Side-chain substitutions in a minibinder against a DUF5655 domain-containing protein

The target was a DUF5655 domain-containing protein.

Target sequence: MNAMGAMDAKVFEHDRVHMRVDQGIFELFRRNRIIGSYRTPLSWLKVRAEARRGGVIRLHFGNVEELDEPIYASTTSSRHLLHTIEIQTTDEPLYRAFFTELAQLSDRPTAP

Starting binder sequence: HIPFAIIQKITDIDEDNVYIDLYVFFPGRAKPVIEYDVTFNKKSRDVVLKRRYVSPEAKAYGEGRIRAFEEYLKDVVRDFIDYVFR

All structures and effects on binding below are a prediction model's estimates, presumably sensible but never measured.

The first round made Ile6Val + Gln8Arg in the binder's first strand. Ile6 had paired its backbone with target Arg39 and packed against that residue, while Gln8 had paired with target Ser37 and made a further hydrogen bond to it. The variant scored far below the starting design, which remained the incumbent. It could not be placed reliably on the target, so there were no new contacts to read. Valine may have covered Arg39 less well, or the new arginine may have been unwelcome near that positive charge, but the two effects could not be separated.

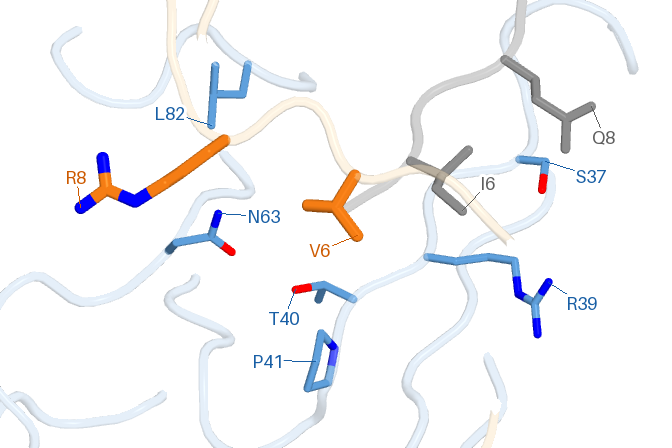
Ile6Val + Gln8Arg near target Ser37 and Arg39, with old side chains in gray, new ones in orange and target residues in blue. Only one of the repeated predictions is pictured each time, with dashes for its possible hydrogen bonds; a bond that most other predictions lack is treated as absent in the text.

Round two tried Tyr83Val in the binder's second helix, where the tyrosine had lain against target His18, Phe29 and Arg31. This scored above the incumbent and replaced it. Val83 kept the contact with Phe29, and the neighbouring binder Val84 now reached that ring too. A compact hydrophobic side chain probably let this end of the helix settle better on the target's sheet, even though the tyrosine had touched more residues.

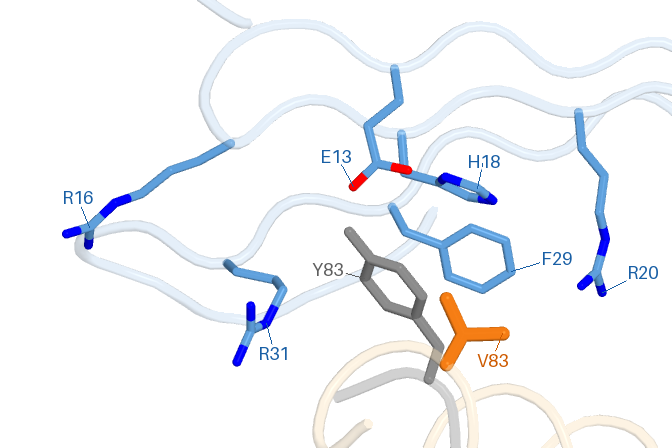
Tyr83Val with target His18, Phe29 and Arg31.

Next came Pro3Arg + Phe25Tyr. Pro3, in the binder's N-terminal loop, had rested on target Trp44, and Phe25, in its second strand, on target Leu82. The pair scored about level with the incumbent and was not kept. Both new residues retained the old partners, presumably because tyrosine preserves the aromatic ring and arginine can also lie along a tryptophan.

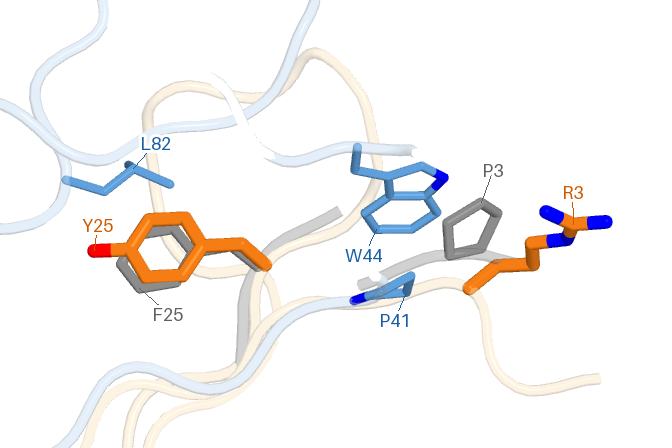
Pro3Arg + Phe25Tyr with target Pro41, Trp44 and Leu82.

In round four, Phe80Trp changed a residue of the second helix that had sat against target Phe29, Ile35, Gly36 and Ser37. It scored far below the incumbent, and the prediction gave no dependable arrangement of the complex. Glycine leaves a shallow space on a sheet where a ring can approach the backbone. Phenylalanine seemed to fit that space closely, and the larger indole probably could not enter without displacing the helix.

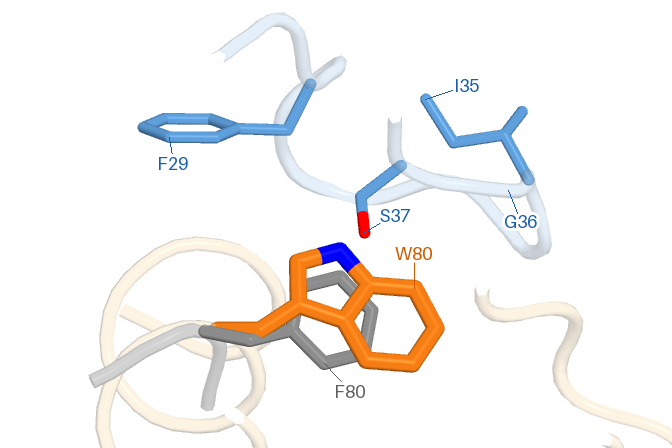
Phe80Trp with target Phe29, Ile35, Gly36 and Ser37.

Pro27Thr, in round five, replaced a binder loop proline that had leaned on target Trp44. The design scored much the same, and the incumbent stayed. Threonine also lay against the tryptophan, suggesting that this contact did not depend on proline's rigid ring.

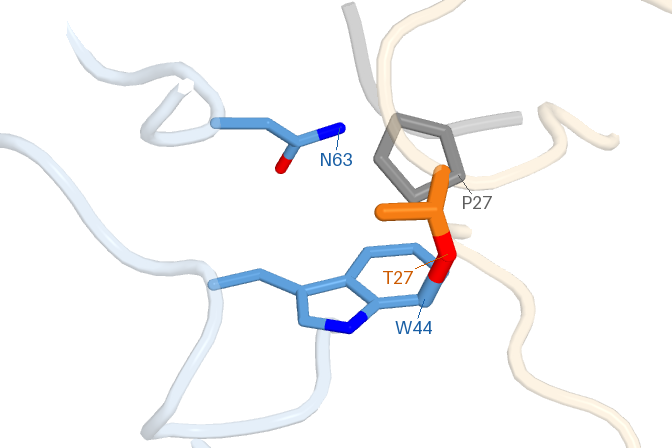
Pro27Thr with target Trp44 and Asn63.

Round six returned to the second helix with Val84Phe. The valine had touched target Phe29, Arg31 and Ile35 and made a backbone hydrogen bond to Arg31. The substitution scored below the incumbent and was dropped. Phenylalanine kept those packing partners and added target Arg30, but the hydrogen bond was gone. The extra bulk may have pushed the end of the helix out of position, at a cost the wider contact did not repay.

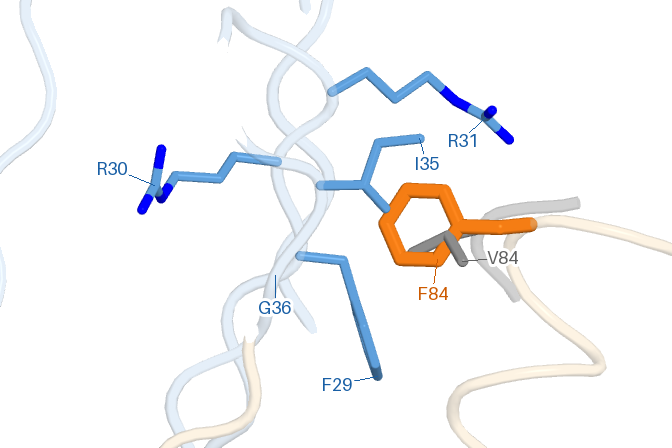
Val84Phe with target Phe29, Arg30, Arg31 and Ile35.

The seventh round combined Gln8Asn + Asn41Asp. Binder Gln8 had been hydrogen-bonded to target Ser37, whereas Asn41, in the binder's third strand, had no lasting contact with the target. The result was essentially a tie, leaving the incumbent in place. Asn8 preserved both the backbone pairing and the additional bond to Ser37, and Asp41 stayed out of the interface. A shorter amide apparently served as well as the longer one.

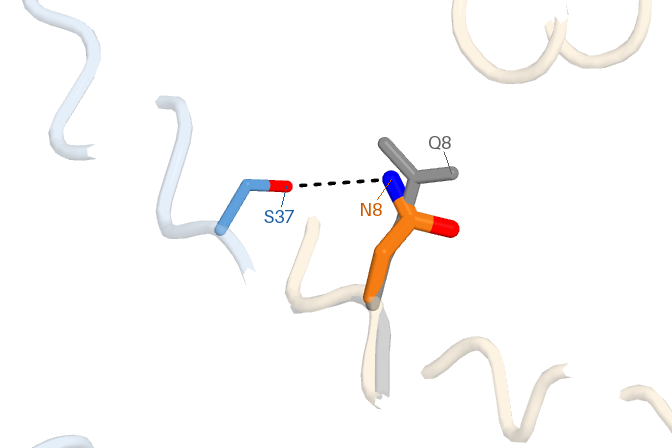
Gln8Asn with target Ser37.

Asp79Arg reversed a charge on the second helix in round eight. The aspartate had formed a salt bridge with target Arg20 while sitting near the negative target Glu27. This variant scored on a par with the incumbent and was set aside. Arg79 packed against Glu27 and formed a salt bridge with it, but now lay near target Arg20 and Arg39. On a patch carrying both charges, the reversal probably exchanged one mixture of attraction and repulsion for another.

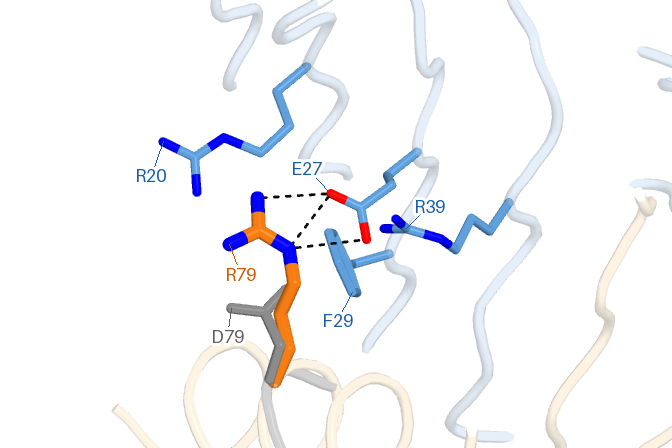
Asp79Arg with target Arg20, Glu27 and Arg39.

Round nine placed Pro27Lys + Ala30Lys in the loop after the binder's second strand. Pro27 had contacted target Trp44, and Ala30 had lacked a consistent partner. Together they scored above the incumbent, and both were carried forward. Lys27 still lay against Trp44, while Lys30 formed a salt bridge with target Glu65 and packed against target His80. Elsewhere, binder Ile2 gained contact with target Ile25, and binder Ala5 with Trp44. Lysine offers a long nonpolar stem and a charged tip, which plausibly suited these aromatic and acidic neighbours, although neither substitution could be credited alone.

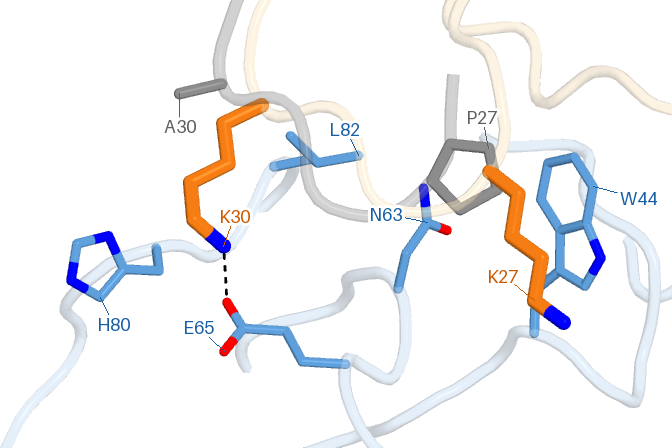
Pro27Lys + Ala30Lys with target Trp44, Glu65 and His80.

Ile10Val + Tyr72Arg followed in round ten. Ile10, in the first strand, had paired its backbone with target Ile35 and packed against it, and Tyr72, in the second helix, had hydrogen-bonded to target Arg39. The variant scored neither clearly above nor below the incumbent and was not adopted. Val10 did what isoleucine had done, while Arg72 found no stable partner. Binder Pro3 and Phe85 gained contacts with target Trp44 and Ile35, respectively, and binder Ile2 left target Ile25. The tyrosine's hydrogen bond seemed dispensable, unless these shifts made up for it.

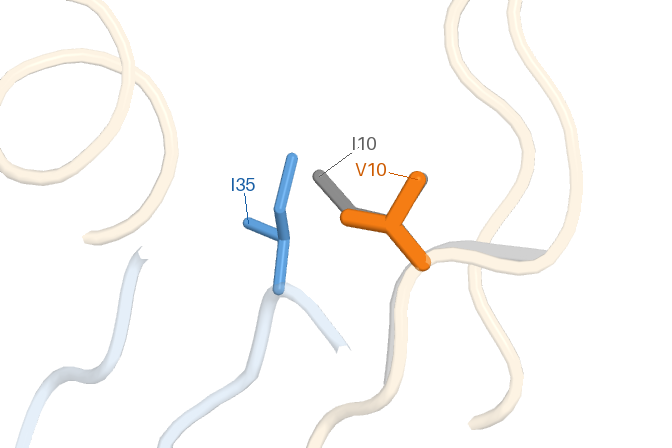
Ile10Val with target Ile35.

Round eleven tested Lys30Gln + Asp79Glu. Binder Lys30 had engaged target Glu65 and His80, and binder Asp79 had bridged to target Arg20 with Glu27 nearby. The pair scored about even with the incumbent, which was retained. Gln30 only grazed target Glu65, Leu81 and Leu82, while Glu79 kept the salt bridge to Arg20 and also packed against it. The binder's N-terminal loop again traded its contact with target Ile25 for one with Trp44. Either the Lys30 salt bridge mattered less than it appeared to, or the longer acid at position 79 offset its loss.

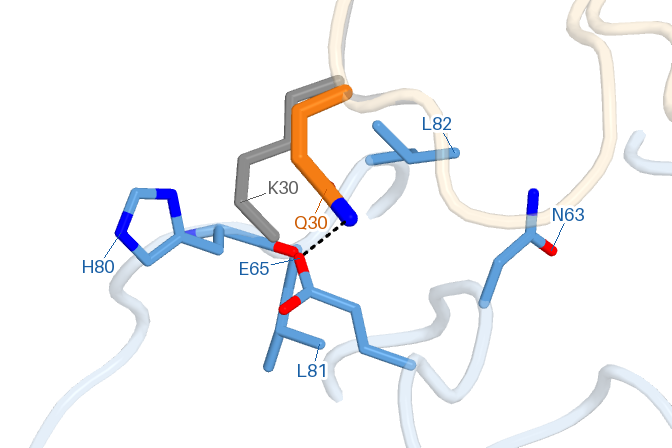
Lys30Gln with target Glu65, His80, Leu81 and Leu82.

In round twelve the substitutions were Ile2Val + Val76Met. Ile2, near the binder's N terminus, had touched target Ile25, and Val76, in the second helix, had lain against target Arg39. There was little to choose between variant and incumbent, so neither substitution was kept. Val2 had no persistent contact, and Met76 packed against Arg39 while binder Ile6 ceased to. The longer methionine may simply have taken over some of the strand's packing.

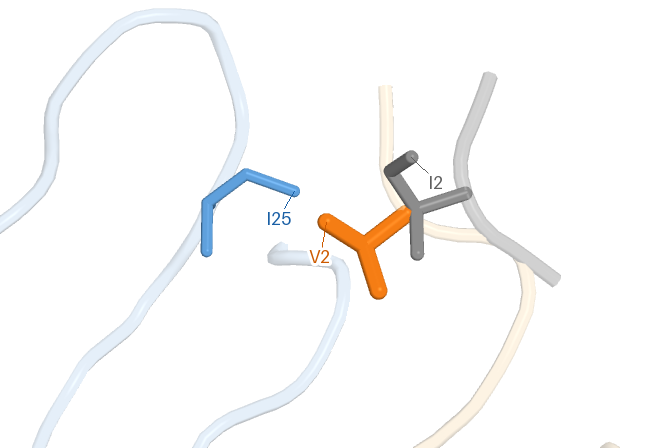
Ile2Val with target Ile25.

Val83Ala + Val84Ala shortened adjacent side chains of the second helix in round thirteen. In the incumbent, Val83 had covered target His18 and Phe29, and Val84 had covered Phe29, Arg31 and Ile35. This design scored below the incumbent and was discarded. Ala83 still touched Phe29 and made a backbone hydrogen bond to Arg31, but Ala84 only brushed Arg31 and Ile35. Binder Asp79 also lost its salt bridge to target Arg20 and its proximity to Glu27. Although alanine favors helices, the methyl groups together were probably too small to seat this one against the hydrophobic patch.

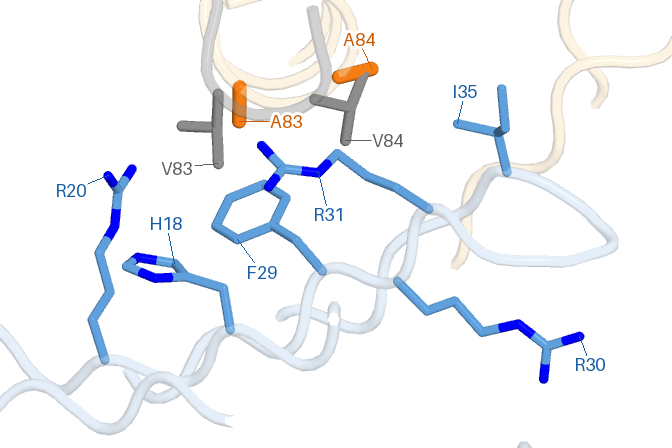
Val83Ala + Val84Ala with target His18, Phe29, Arg31 and Ile35.

Round fourteen made Ala5Ser in the first strand, where the alanine had nestled against target Thr40 and Trp44. It scored roughly level, and the incumbent stood. Serine stayed against Thr40 and hydrogen-bonded to it and to target Asn63. Binder Pro3 picked up contact with Trp44, and binder Ile2 lost target Ile25. The new hydrogen bonds may only have repaid the cost of taking a hydroxyl out of water.

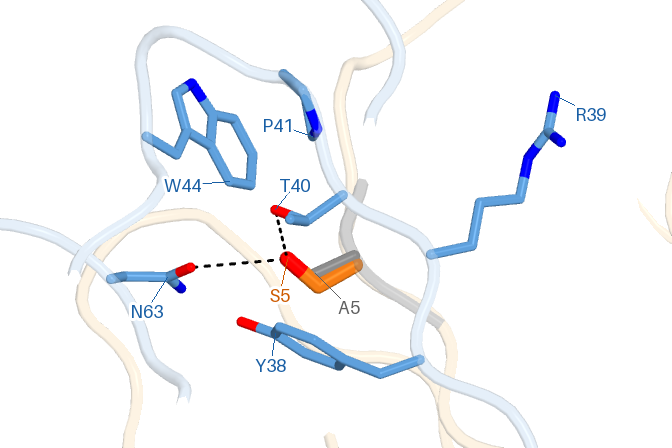
Ala5Ser with target Thr40, Trp44 and Asn63.

Pro3Glu, in round fifteen, put an acid where the incumbent's loop proline had only skimmed target Trp44. The design scored much as before and was not taken up. Glutamate made equally slight contact with the tryptophan, so its charge probably had little to act on.

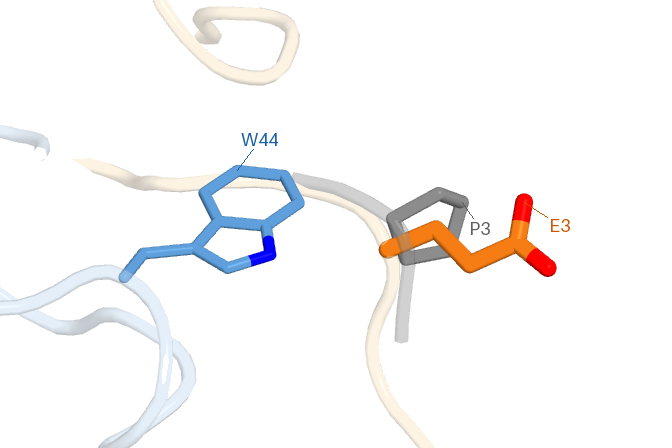
Pro3Glu with target Trp44.

Round sixteen tried Pro3Arg alone, at the same proline on the fringe of target Trp44. It scored about the same as the incumbent and did not replace it. Arginine packed against target Pro41 and Trp44 and hydrogen-bonded to target Ser43, while binder Ile2 came away from target Ile25. That loss, or the cost of ordering a flexible side chain at the rim, may have cancelled the added contacts.

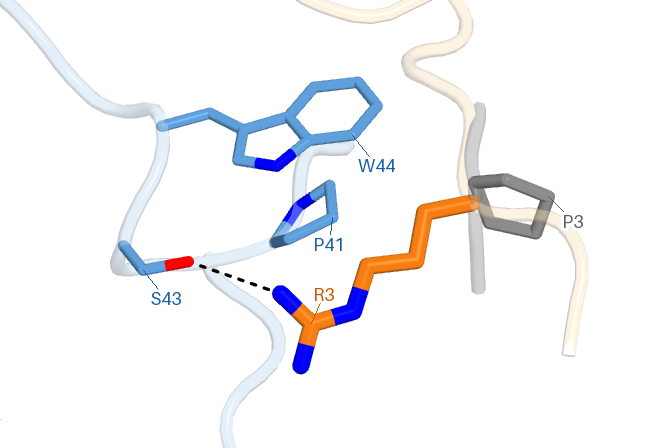
Pro3Arg with target Pro41, Ser43 and Trp44.

In round seventeen, Ile2His replaced the binder loop residue that had rested on target Ile25. The variant scored level with the incumbent, or nearly so, and was left behind. Histidine made no regular contact with the target, while binder Pro3 settled against target Trp44. The Ile25 contact had disappeared in several rounds without evident penalty, so it probably contributed little.

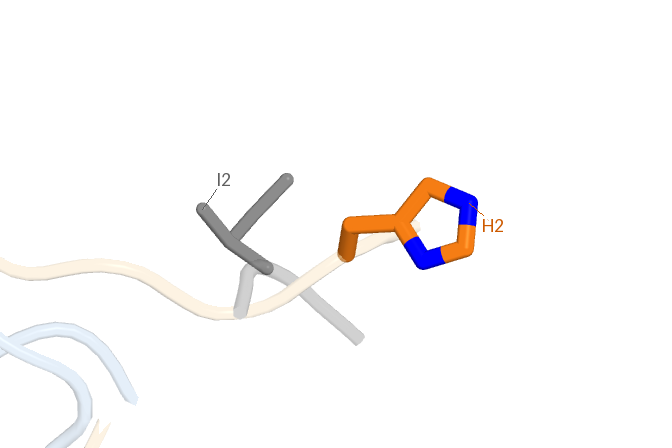
Ile2His, with the old binder laid onto the new pose and no target residue near enough to be drawn.

The best design of the series was the incumbent from round nine, carrying Pro27Lys + Ala30Lys + Tyr83Val. It scored far above the starting design, and its interface was predicted with confidence.

Final binder sequence: HIPFAIIQKITDIDEDNVYIDLYVFFKGRKKPVIEYDVTFNKKSRDVVLKRRYVSPEAKAYGEGRIRAFEEYLKDVVRDFIDVVFR

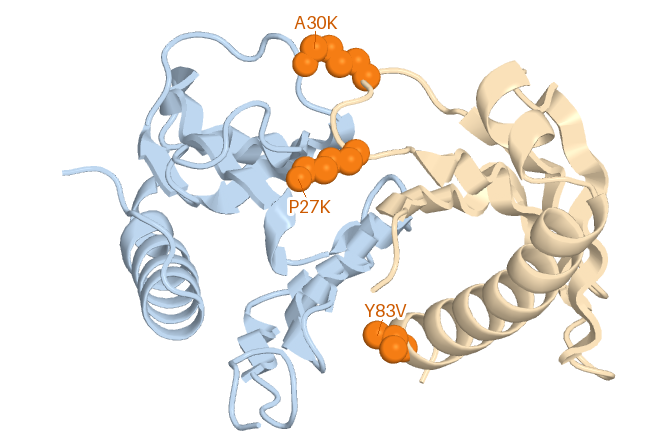
The whole final complex, with the target in pale blue, the binder in pale orange and the side chains that differ from the start as orange spheres.

Taken together, the predictions favored a binder that paired a strand, through positions 6, 8 and 10, with the backbone of target Arg39, Ser37 and Ile35. Either glutamine or asparagine served at binder position 8, and either isoleucine or valine at 10, but Ile6Val + Gln8Arg was a combination to avoid. The other sensitive region was the helix lying over target Phe29 and Ile35, where predicted binding appeared to depend on side-chain size. The preference was for phenylalanine at binder position 80 and valines at 83 and 84. Tryptophan at 80 was strongly disfavored, and tyrosine at 83, phenylalanine at 84 or alanine at both also did worse.

In the binder loop facing target Trp44, Glu65 and His80, the predictions favored lysines at 27 and 30 as a pair, without establishing that the salt bridge was essential. They accepted either charge at binder position 79 and showed little preference among the residues tried at 2, 3 and 5, where contacts came and went with no clear change in expected binding.